# Mutations in a nanobody designed against a DUF7673 domain-containing protein

The target is a DUF7673 domain-containing protein from Pseudomonadales.

Target sequence: MKTQTLTREEFIAQFIAKQEQERANCADMRKDPQACATVLWKLACGDTSGGRAASALLLSLWNNHFAANMRDVMGNLDIKHTEAVLGLLEHMGGGCWLERYLTQDQIVRVIDQWGEFHEVRRVRA

Starting nanobody (numbered sequentially, as is the target): QVQLVESGGGLVQAGGSLRLSCAASGLAPFLGTMGWFRQAPGKEREFVAAITRDGNTKYADSVKGRFTISRDNSKNTQYLQMNSLKPEDTAVYYCAARWKSSFGTEEDYRYWGQGTQVTVSS

The two are predicted to dock like this:
Amino acid sequence: MKTQTLTREEFIAQFIAKQEQERANCADMRKDPQACATVLWKLACGDTSGGRAASALLLSLWNNHFAANMRDVMGNLDIKHTEAVLGLLEHMGGGCWLERYLTQDQIVRVIDQWGEFHEVRRVRA
Amino acid sequence: QVQLVESGGGLVQAGGSLRLSCAASGLAPFLGTMGWFRQAPGKEREFVAAITRDGNTKYADSVKGRFTISRDNSKNTQYLQMNSLKPEDTAVYYCAARWKSSFGTEEDYRYWGQGTQVTVSS
Repeated sequence: MKTQTLTREEFIAQFIAKQEQERANCADMRKDPQACATVLWKLACGDTSGGRAASALLLSLWNNHFAANMRDVMGNLDIKHTEAVLGLLEHMGGGCWLERYLTQDQIVRVIDQWGEFHEVRRVRA
Repeated sequence: QVQLVESGGGLVQAGGSLRLSCAASGLAPFLGTMGWFRQAPGKEREFVAAITRDGNTKYADSVKGRFTISRDNSKNTQYLQMNSLKPEDTAVYYCAARWKSSFGTEEDYRYWGQGTQVTVSS
């Protein structure tokens, strides 16, 4: 008796359902901008593609001397960290920026590792 | 952004002393390493000294024991105390800085001052 393999449609549905469960598991973190910043900061301290992505996001939210390409950011993060990005972004702007959630020493740590990768280069006018 | 401005250069007799200063502006509190390079006429620019945010220092062999680099983070200023000056120390001295707290090489320094002339007469 042969077991049936998943159809393409069944595989896609299971994949989507798994992603939705992973997002649901982030609900408490997602509502808490401090938790979101901390999660991203811990990743940014690592020497990985996710660390490079998280650091670009964090430094761009701290000072406009740094930039992030959002396709690169979201493309190099797993669901937990993309949910952290979204939760943090809901609280940015209008005079509220990253330093509300990270200390100067934490920001220095990210700059030391990644600042030279994310610095905006000025073109002479 | 960061702007670096040197001061303290001049003419001094061999055996004399000078103290160079480099004031940094803008995001200066976040700079990881500051240093000095020098270039004599007709020569390539060379490393002189550097200091990290935490106070670690590095010196070129030609200046060890004669030059002392220091950093005042409250003023975003670094200093180069140059003692026992020799005619071969004659050069334009450039303040330089980078984000990372590591000495690196010349091409790692993103920010540069305009330079200050030091002339040591025999």

All structures and mutation effects described here come from computation, and none has been measured in the laboratory.

1. F30M/R98L/K100R gives a large predicted loss against the starting nanobody, which remains the baseline. In that design, Phe30 in CDR1 rests against the target's Trp62, Gln104, Val108 and Ile111. In CDR3, Arg98 forms a salt bridge with target Glu116, and Lys100 makes a backbone hydrogen bond to the same residue. The variant cannot be placed reliably on the target. Leucine cannot keep the salt bridge, and methionine replaces a rigid ring with a flexible chain. Either could matter, but the effects of the three mutations cannot be separated.

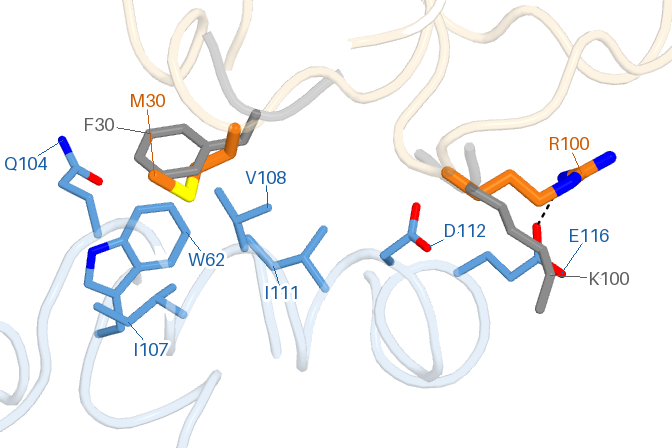
F30M and K100R near target Trp62, Val108, Ile111 and Glu116, with old side chains in gray, new ones in orange and target residues in blue. In every panel, a dashed line is a polar contact in that particular model; the text follows the consensus of the predictions, so the two can differ.

2. K100M/D108S ranks about level with the baseline and is not kept. Met100 lies against target Ile111, Gly115 and Glu116 in place of the lysine's backbone hydrogen bond, while Ser108 gives up the marginal contact of binder Asp108 with Glu116. The nanobody also shifts. Its Arg53 gains a salt bridge to target Asp112, its Ser102 hydrogen-bonds to Glu116, its Trp99 trades target Ile111 for Trp62, and its Leu27 leaves target Asn63 and His65. These gains and losses appear to cancel.

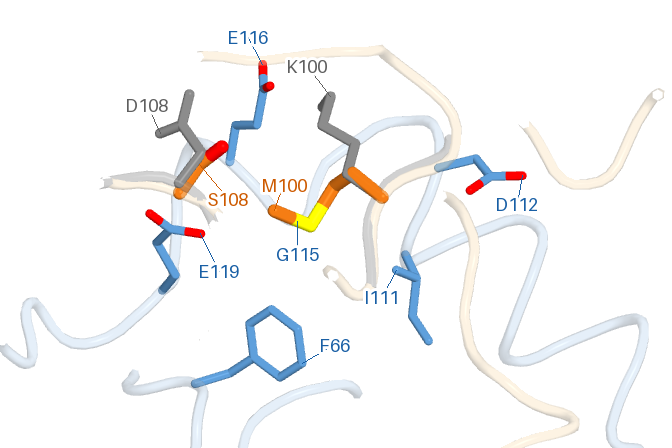
K100M and D108S near target Ile111, Gly115 and Glu116, with the old binder superimposed on the new pose.

3. W99L is a better predicted binder and becomes the baseline. Trp99 in CDR3 contacts target His65, Phe66, Ile111, Glu116 and Glu119. Leucine gives up His65 and a hydrogen bond to Glu119, but keeps the other packing and the backbone hydrogen bond to Glu116, and adds Gly115. Elsewhere, binder Arg53 gains a salt bridge with target Asp112, and binder Leu27 loses touch with Asn63. A smaller aliphatic side chain probably fits more easily between Phe66 and the target helix that carries Ile111 and Gly115.

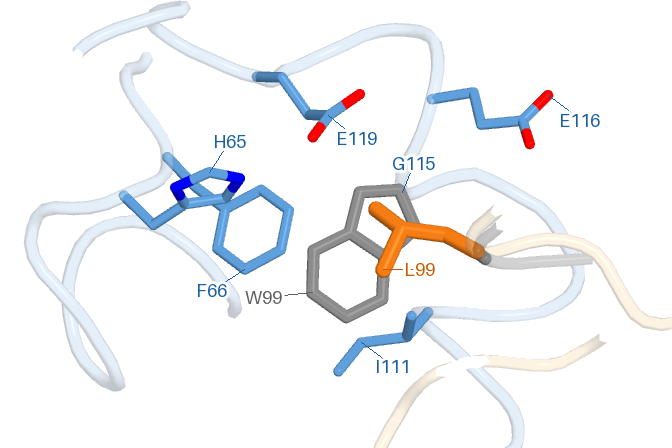
W99L among target His65, Phe66, Ile111, Gly115, Glu116 and Glu119.

4. L27S/L99K ranks far lower than the baseline. Before the change, binder Leu27 in CDR1 leans on target Trp62 and His65, and Leu99 covers the patch around Phe66 and Ile111. No dependable pose emerges afterward. Serine offers little nonpolar surface, and lysine brings a charge to a partly hydrophobic site, so either may be responsible. The nearby target Glu116 and Glu119 might seem to invite a lysine, but they do not rescue this pair.

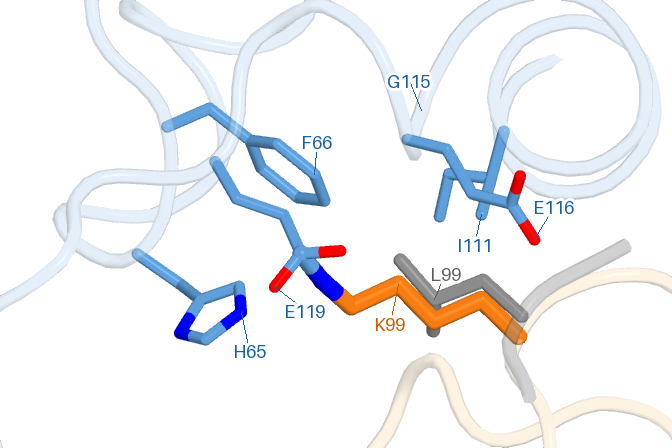
L99K with target Phe66, Ile111, Glu116 and Glu119.

5. With L99R/K100R/D108Y, the predicted loss is large. In the baseline, binder Leu99 supplies nonpolar packing, Lys100 bonds to target Glu116 through its backbone, and Asp108 only grazes that glutamate. The variant's position on the target is too uncertain to assign contacts. All three mutations make CDR3 more positive, yet the acidic target surface does not reward the combination. Placing arginine against target Phe66 and Ile111 is a plausible cause, although it is not tested alone.

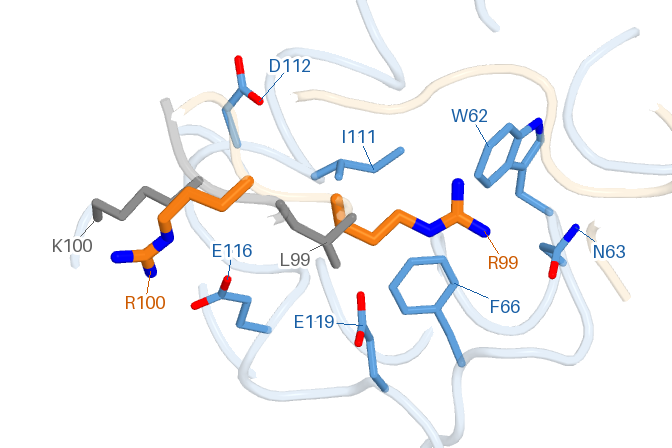
L99R and K100R near target Phe66, Ile111, Asp112, Glu116 and Glu119.

6. L27S/L99F/S101M is a much poorer predicted binder, with no reliably modelled complex. It alters binder Leu27, which meets target Trp62 and His65, Leu99, which meets Phe66 and Ile111, and Ser101, which makes a backbone hydrogen bond to target Asp112. Phenylalanine keeps position 99 hydrophobic, and the larger tryptophan is accommodated there in the starting design, so bulk alone is an unlikely explanation. Ring shape, lost packing at position 27 or crowding at position 101 could each contribute.

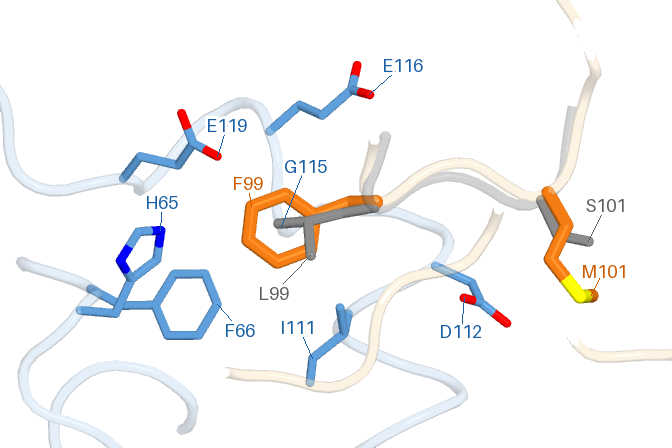
L99F and S101M alongside target Phe66, Ile111, Asp112 and Glu116.

7. F30W/R98N/L99A falls far below the baseline in rank. The variant has no trustworthy pose, so only the old contacts offer clues. Tryptophan enlarges the binder ring that sits against target Trp62, Val108 and Ile111. Asparagine removes the charge that pairs with target Glu116, and alanine removes most of the side chain that reaches Phe66. Three parts of the interface are disturbed together, and the loss cannot be assigned to one of them.

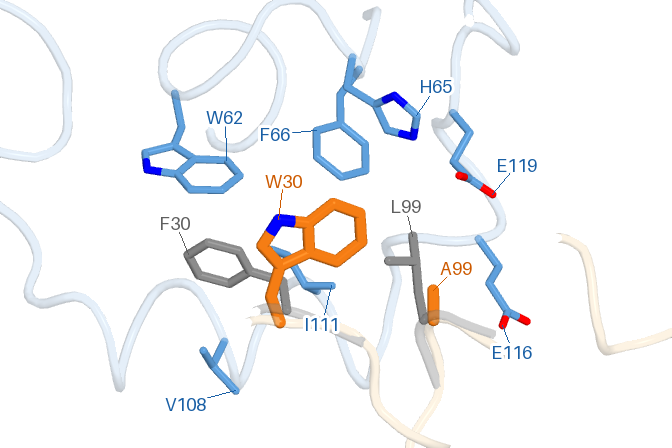
F30W and L99A near target Trp62, Phe66, Val108 and Ile111, with the variant superimposed on the earlier design's pose.

8. S101N produces a predicted loss, and the baseline keeps its serine. Binder Ser101 makes a backbone hydrogen bond to target Asp112, whereas Asn101 hardly reaches that residue. Although a backbone bond does not use the side chain, it depends on how closely the loop can approach. The larger amide probably holds this part of CDR3 less favorably against the target helix.

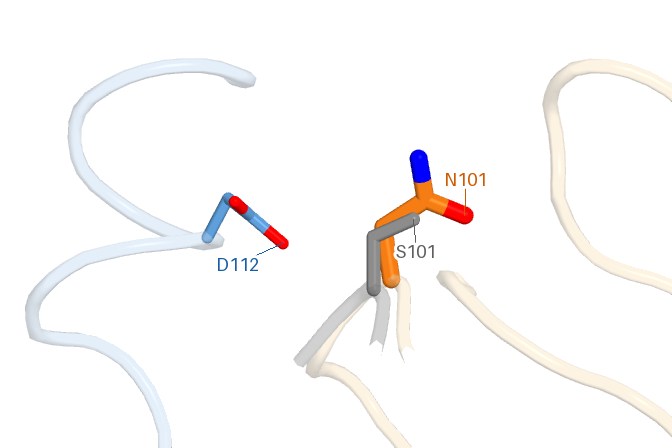
S101N beside target Asp112.

9. P29M leaves the ranking essentially unchanged and is not adopted. Pro29 in CDR1 has no stable contact with the target. Methionine reaches target Gln104, and binder Leu27 regains its contact with Asn63. This added packing against polar residues seems to be worth little on its own, though it shows that the loop tolerates losing its proline.

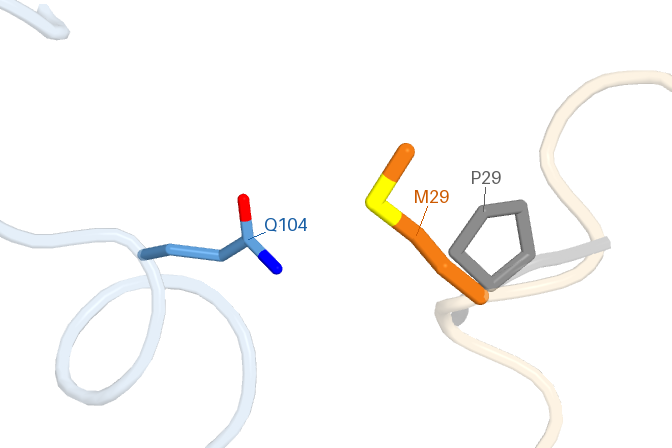
P29M beside target Gln104.

10. P29M/F30I/T105N yields a predicted gain, and all three mutations join W99L in the baseline. Ile30 keeps the phenylalanine's contacts with target Trp62 and Ile111, but exchanges Gln104 and Val108 for His65 and Phe66. Met29 now touches Trp62 as well as Gln104, while binder position 105 makes no lasting contact with either side chain. Binder Leu27 picks up target Asn63, and Ser101 goes from hydrogen bonding with Asp112 to simple packing. Binder Arg110 loses packing on Glu119 but bonds to the backbone of Glu116. Because P29M alone is neutral, the gain probably involves the branched isoleucine settling toward Phe66, perhaps with methionine covering the surface it vacates.

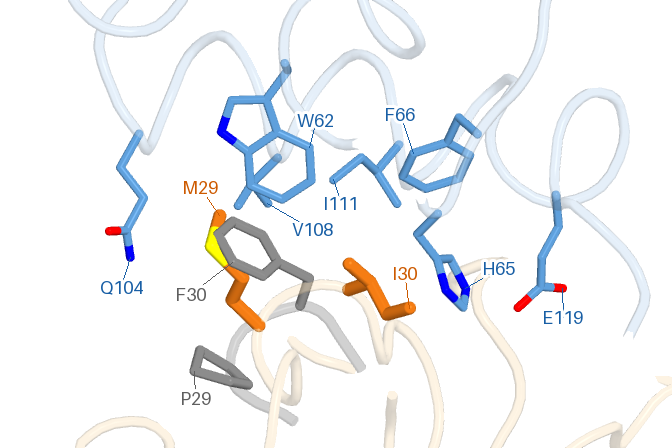
F30I and P29M among target Trp62, His65, Phe66, Gln104, Val108 and Ile111.

11. M29A/I30F/L99G ranks far lower than the new baseline, and its binding mode is unresolved. Alanine is probably too short to replace binder Met29 against target Trp62 and Gln104, and phenylalanine reverses the change at position 30. Glycine removes the whole Leu99 side chain from target Phe66 and Ile111 and is expected to loosen CDR3. The combined loss of nonpolar surface is a likely explanation.

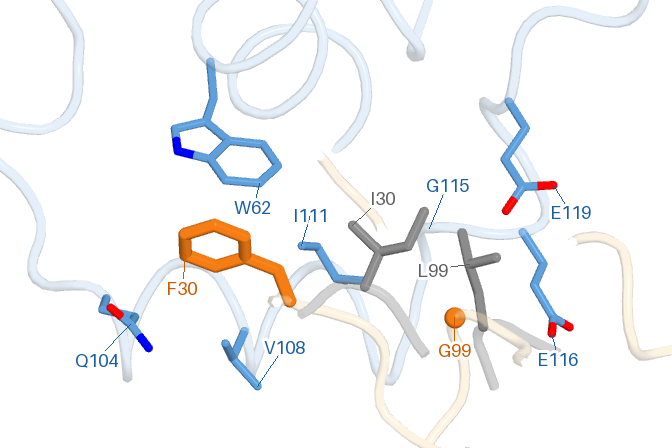
I30F and L99G near target Trp62, Val108, Ile111, Gly115 and Glu116.

12. I30F alone makes a poorer predicted binder, so isoleucine stays. The ring returns to target Gln104 and Val108 and gives up His65 and Phe66. Binder Met29 loses target Trp62, and binder Tyr111 loses its packing against Glu119, although Ser101 recovers its backbone hydrogen bond to Asp112. This reversion isolates position 30 and shows that isoleucine is preferred in this background. It appears both to reach the Phe66 side of the patch and to leave room for Met29 at Trp62.

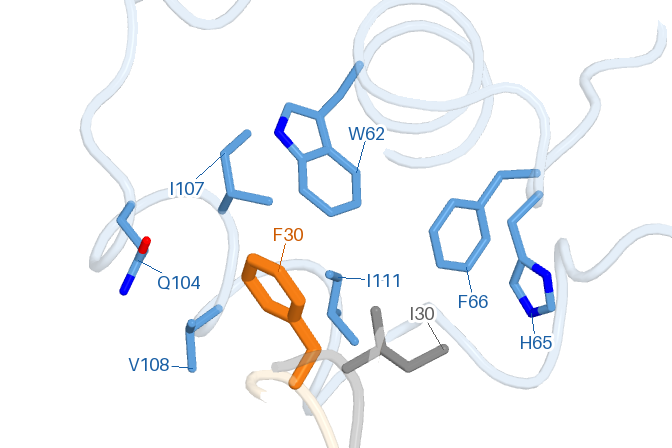
I30F with target Trp62, His65, Phe66, Gln104, Val108 and Ile111.

13. D54T makes no appreciable difference to the ranking and is not carried forward. Neither aspartate nor threonine at this CDR2 position holds a contact with the target. Although it adjoins binder Arg53, which pairs with target Asp112, its charge seems to matter little to the interface.

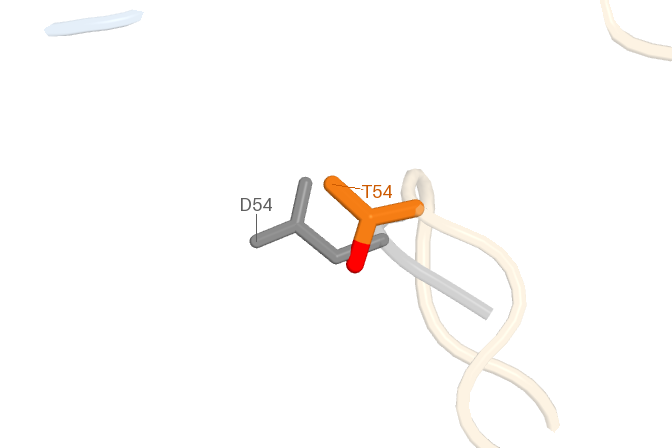
D54T, with no target residue close enough to be drawn.

14. A28S/T52N ranks higher and becomes the baseline. Neither position, in CDR1 and CDR2 respectively, touches the target consistently before or after mutation. The differences appear in CDR3, where Lys100 gains a hydrogen bond to the backbone of target Gln113, and Ser101 replaces its packing on Asp112 with backbone and side-chain hydrogen bonds. Binder Tyr111 loses its packing against Glu119. An indirect effect on loop conformation is possible, but the contacts do not show how it arises or which mutation is responsible.

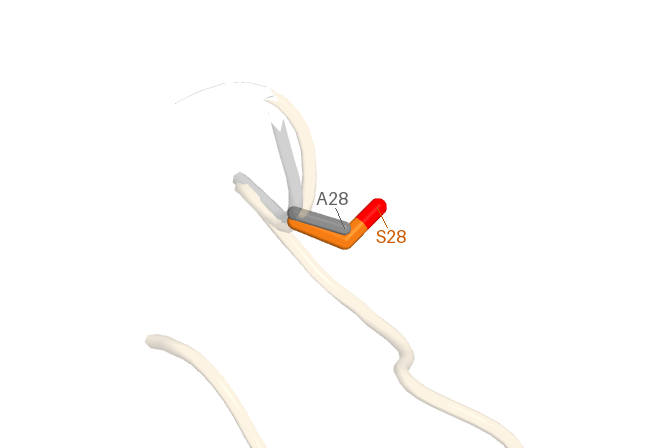
A28S, with no target residue near enough to appear.

15. I30T leads to a large predicted loss. Binder Ile30 sits among target Trp62, His65, Phe66 and Ile111, and with threonine the nanobody no longer adopts a credible pose. Threonine is branched like isoleucine, but it is shorter and carries a hydroxyl. It probably underfills the site and puts a polar group in largely nonpolar surroundings. That one mutation has this effect marks position 30 as a likely hydrophobic anchor.

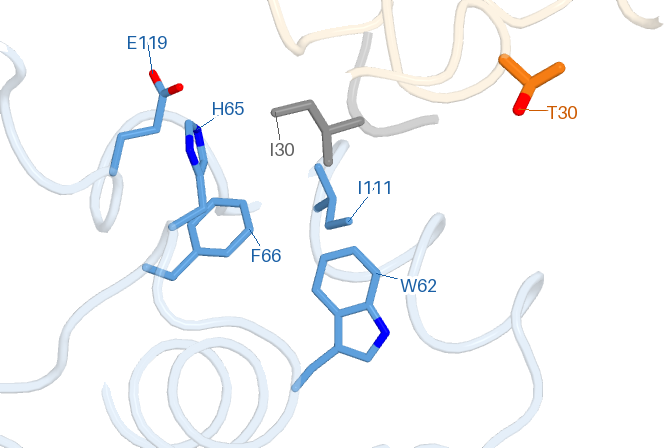
I30T near target Trp62, His65, Phe66 and Ile111, with the variant superimposed on the earlier design's pose.

16. R53E/K100R/S101N is a far poorer predicted binder than the baseline, and no well-defined complex results. Binder Arg53 lies against target Val108 and forms a salt bridge with Asp112, so glutamate would be expected to turn attraction into repulsion. The other mutations may disturb the hydrogen bonds from Lys100 to target Gln113 and Glu116, and from Ser101 to Asp112. S101N is unfavorable alone in variant 8, but each mutation's share here is unknown.

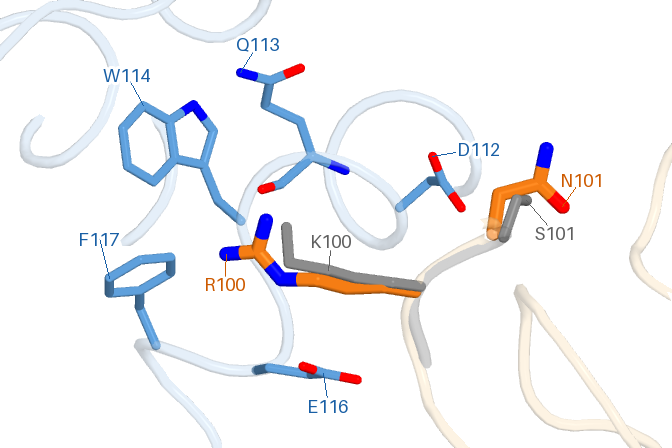
K100R and S101N near target Asp112, Gln113 and Glu116, with the variant superimposed on the earlier design's pose.

The best design overall is variant 14, which carries A28S/P29M/F30I/T52N/W99L/T105N. It ranks far higher than the starting nanobody, and its interface is predicted with confidence.

Final sequence: QVQLVESGGGLVQAGGSLRLSCAASGLSMILGTMGWFRQAPGKEREFVAAINRDGNTKYADSVKGRFTISRDNSKNTQYLQMNSLKPEDTAVYYCAARLKSSFGNEEDYRYWGQGTQVTVSS

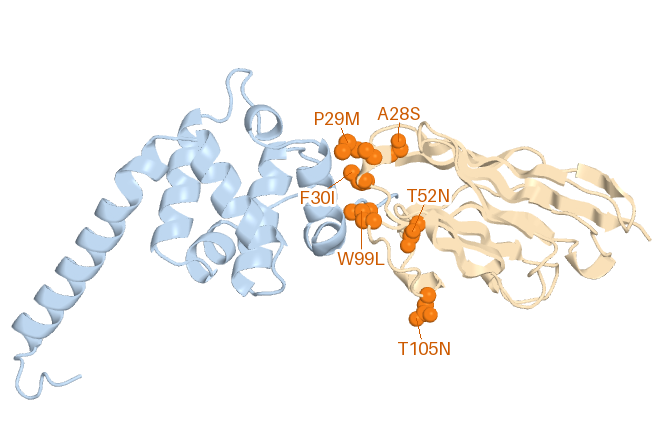
The final complex, with the target in pale blue, the binder in pale orange and side chains that differ from the start as orange spheres.

The predictions favor a binder that covers the target's Trp62, Phe66 and Ile111 with medium-sized aliphatic side chains. Isoleucine at binder position 30 and leucine at 99 each outrank the original aromatic residue in a direct comparison, and Leu27 and Met29 extend the packing around Trp62. Beside this patch, the favored design pairs binder Arg53, Arg98 and Arg110 with target Asp112, Glu116 and Glu119, respectively. Binder Lys100 and a small Ser101 hydrogen-bond to the target helix, and binder Tyr111 bonds to His65 and Glu119.

The clearest changes to avoid are a small polar residue such as threonine at position 30 and asparagine at 101. Charged or very small residues at 99, serine at 27, arginine at 100 and removal of Arg53 or Arg98 also accompany large predicted losses, but only in combination with other mutations, so the case against each is less certain.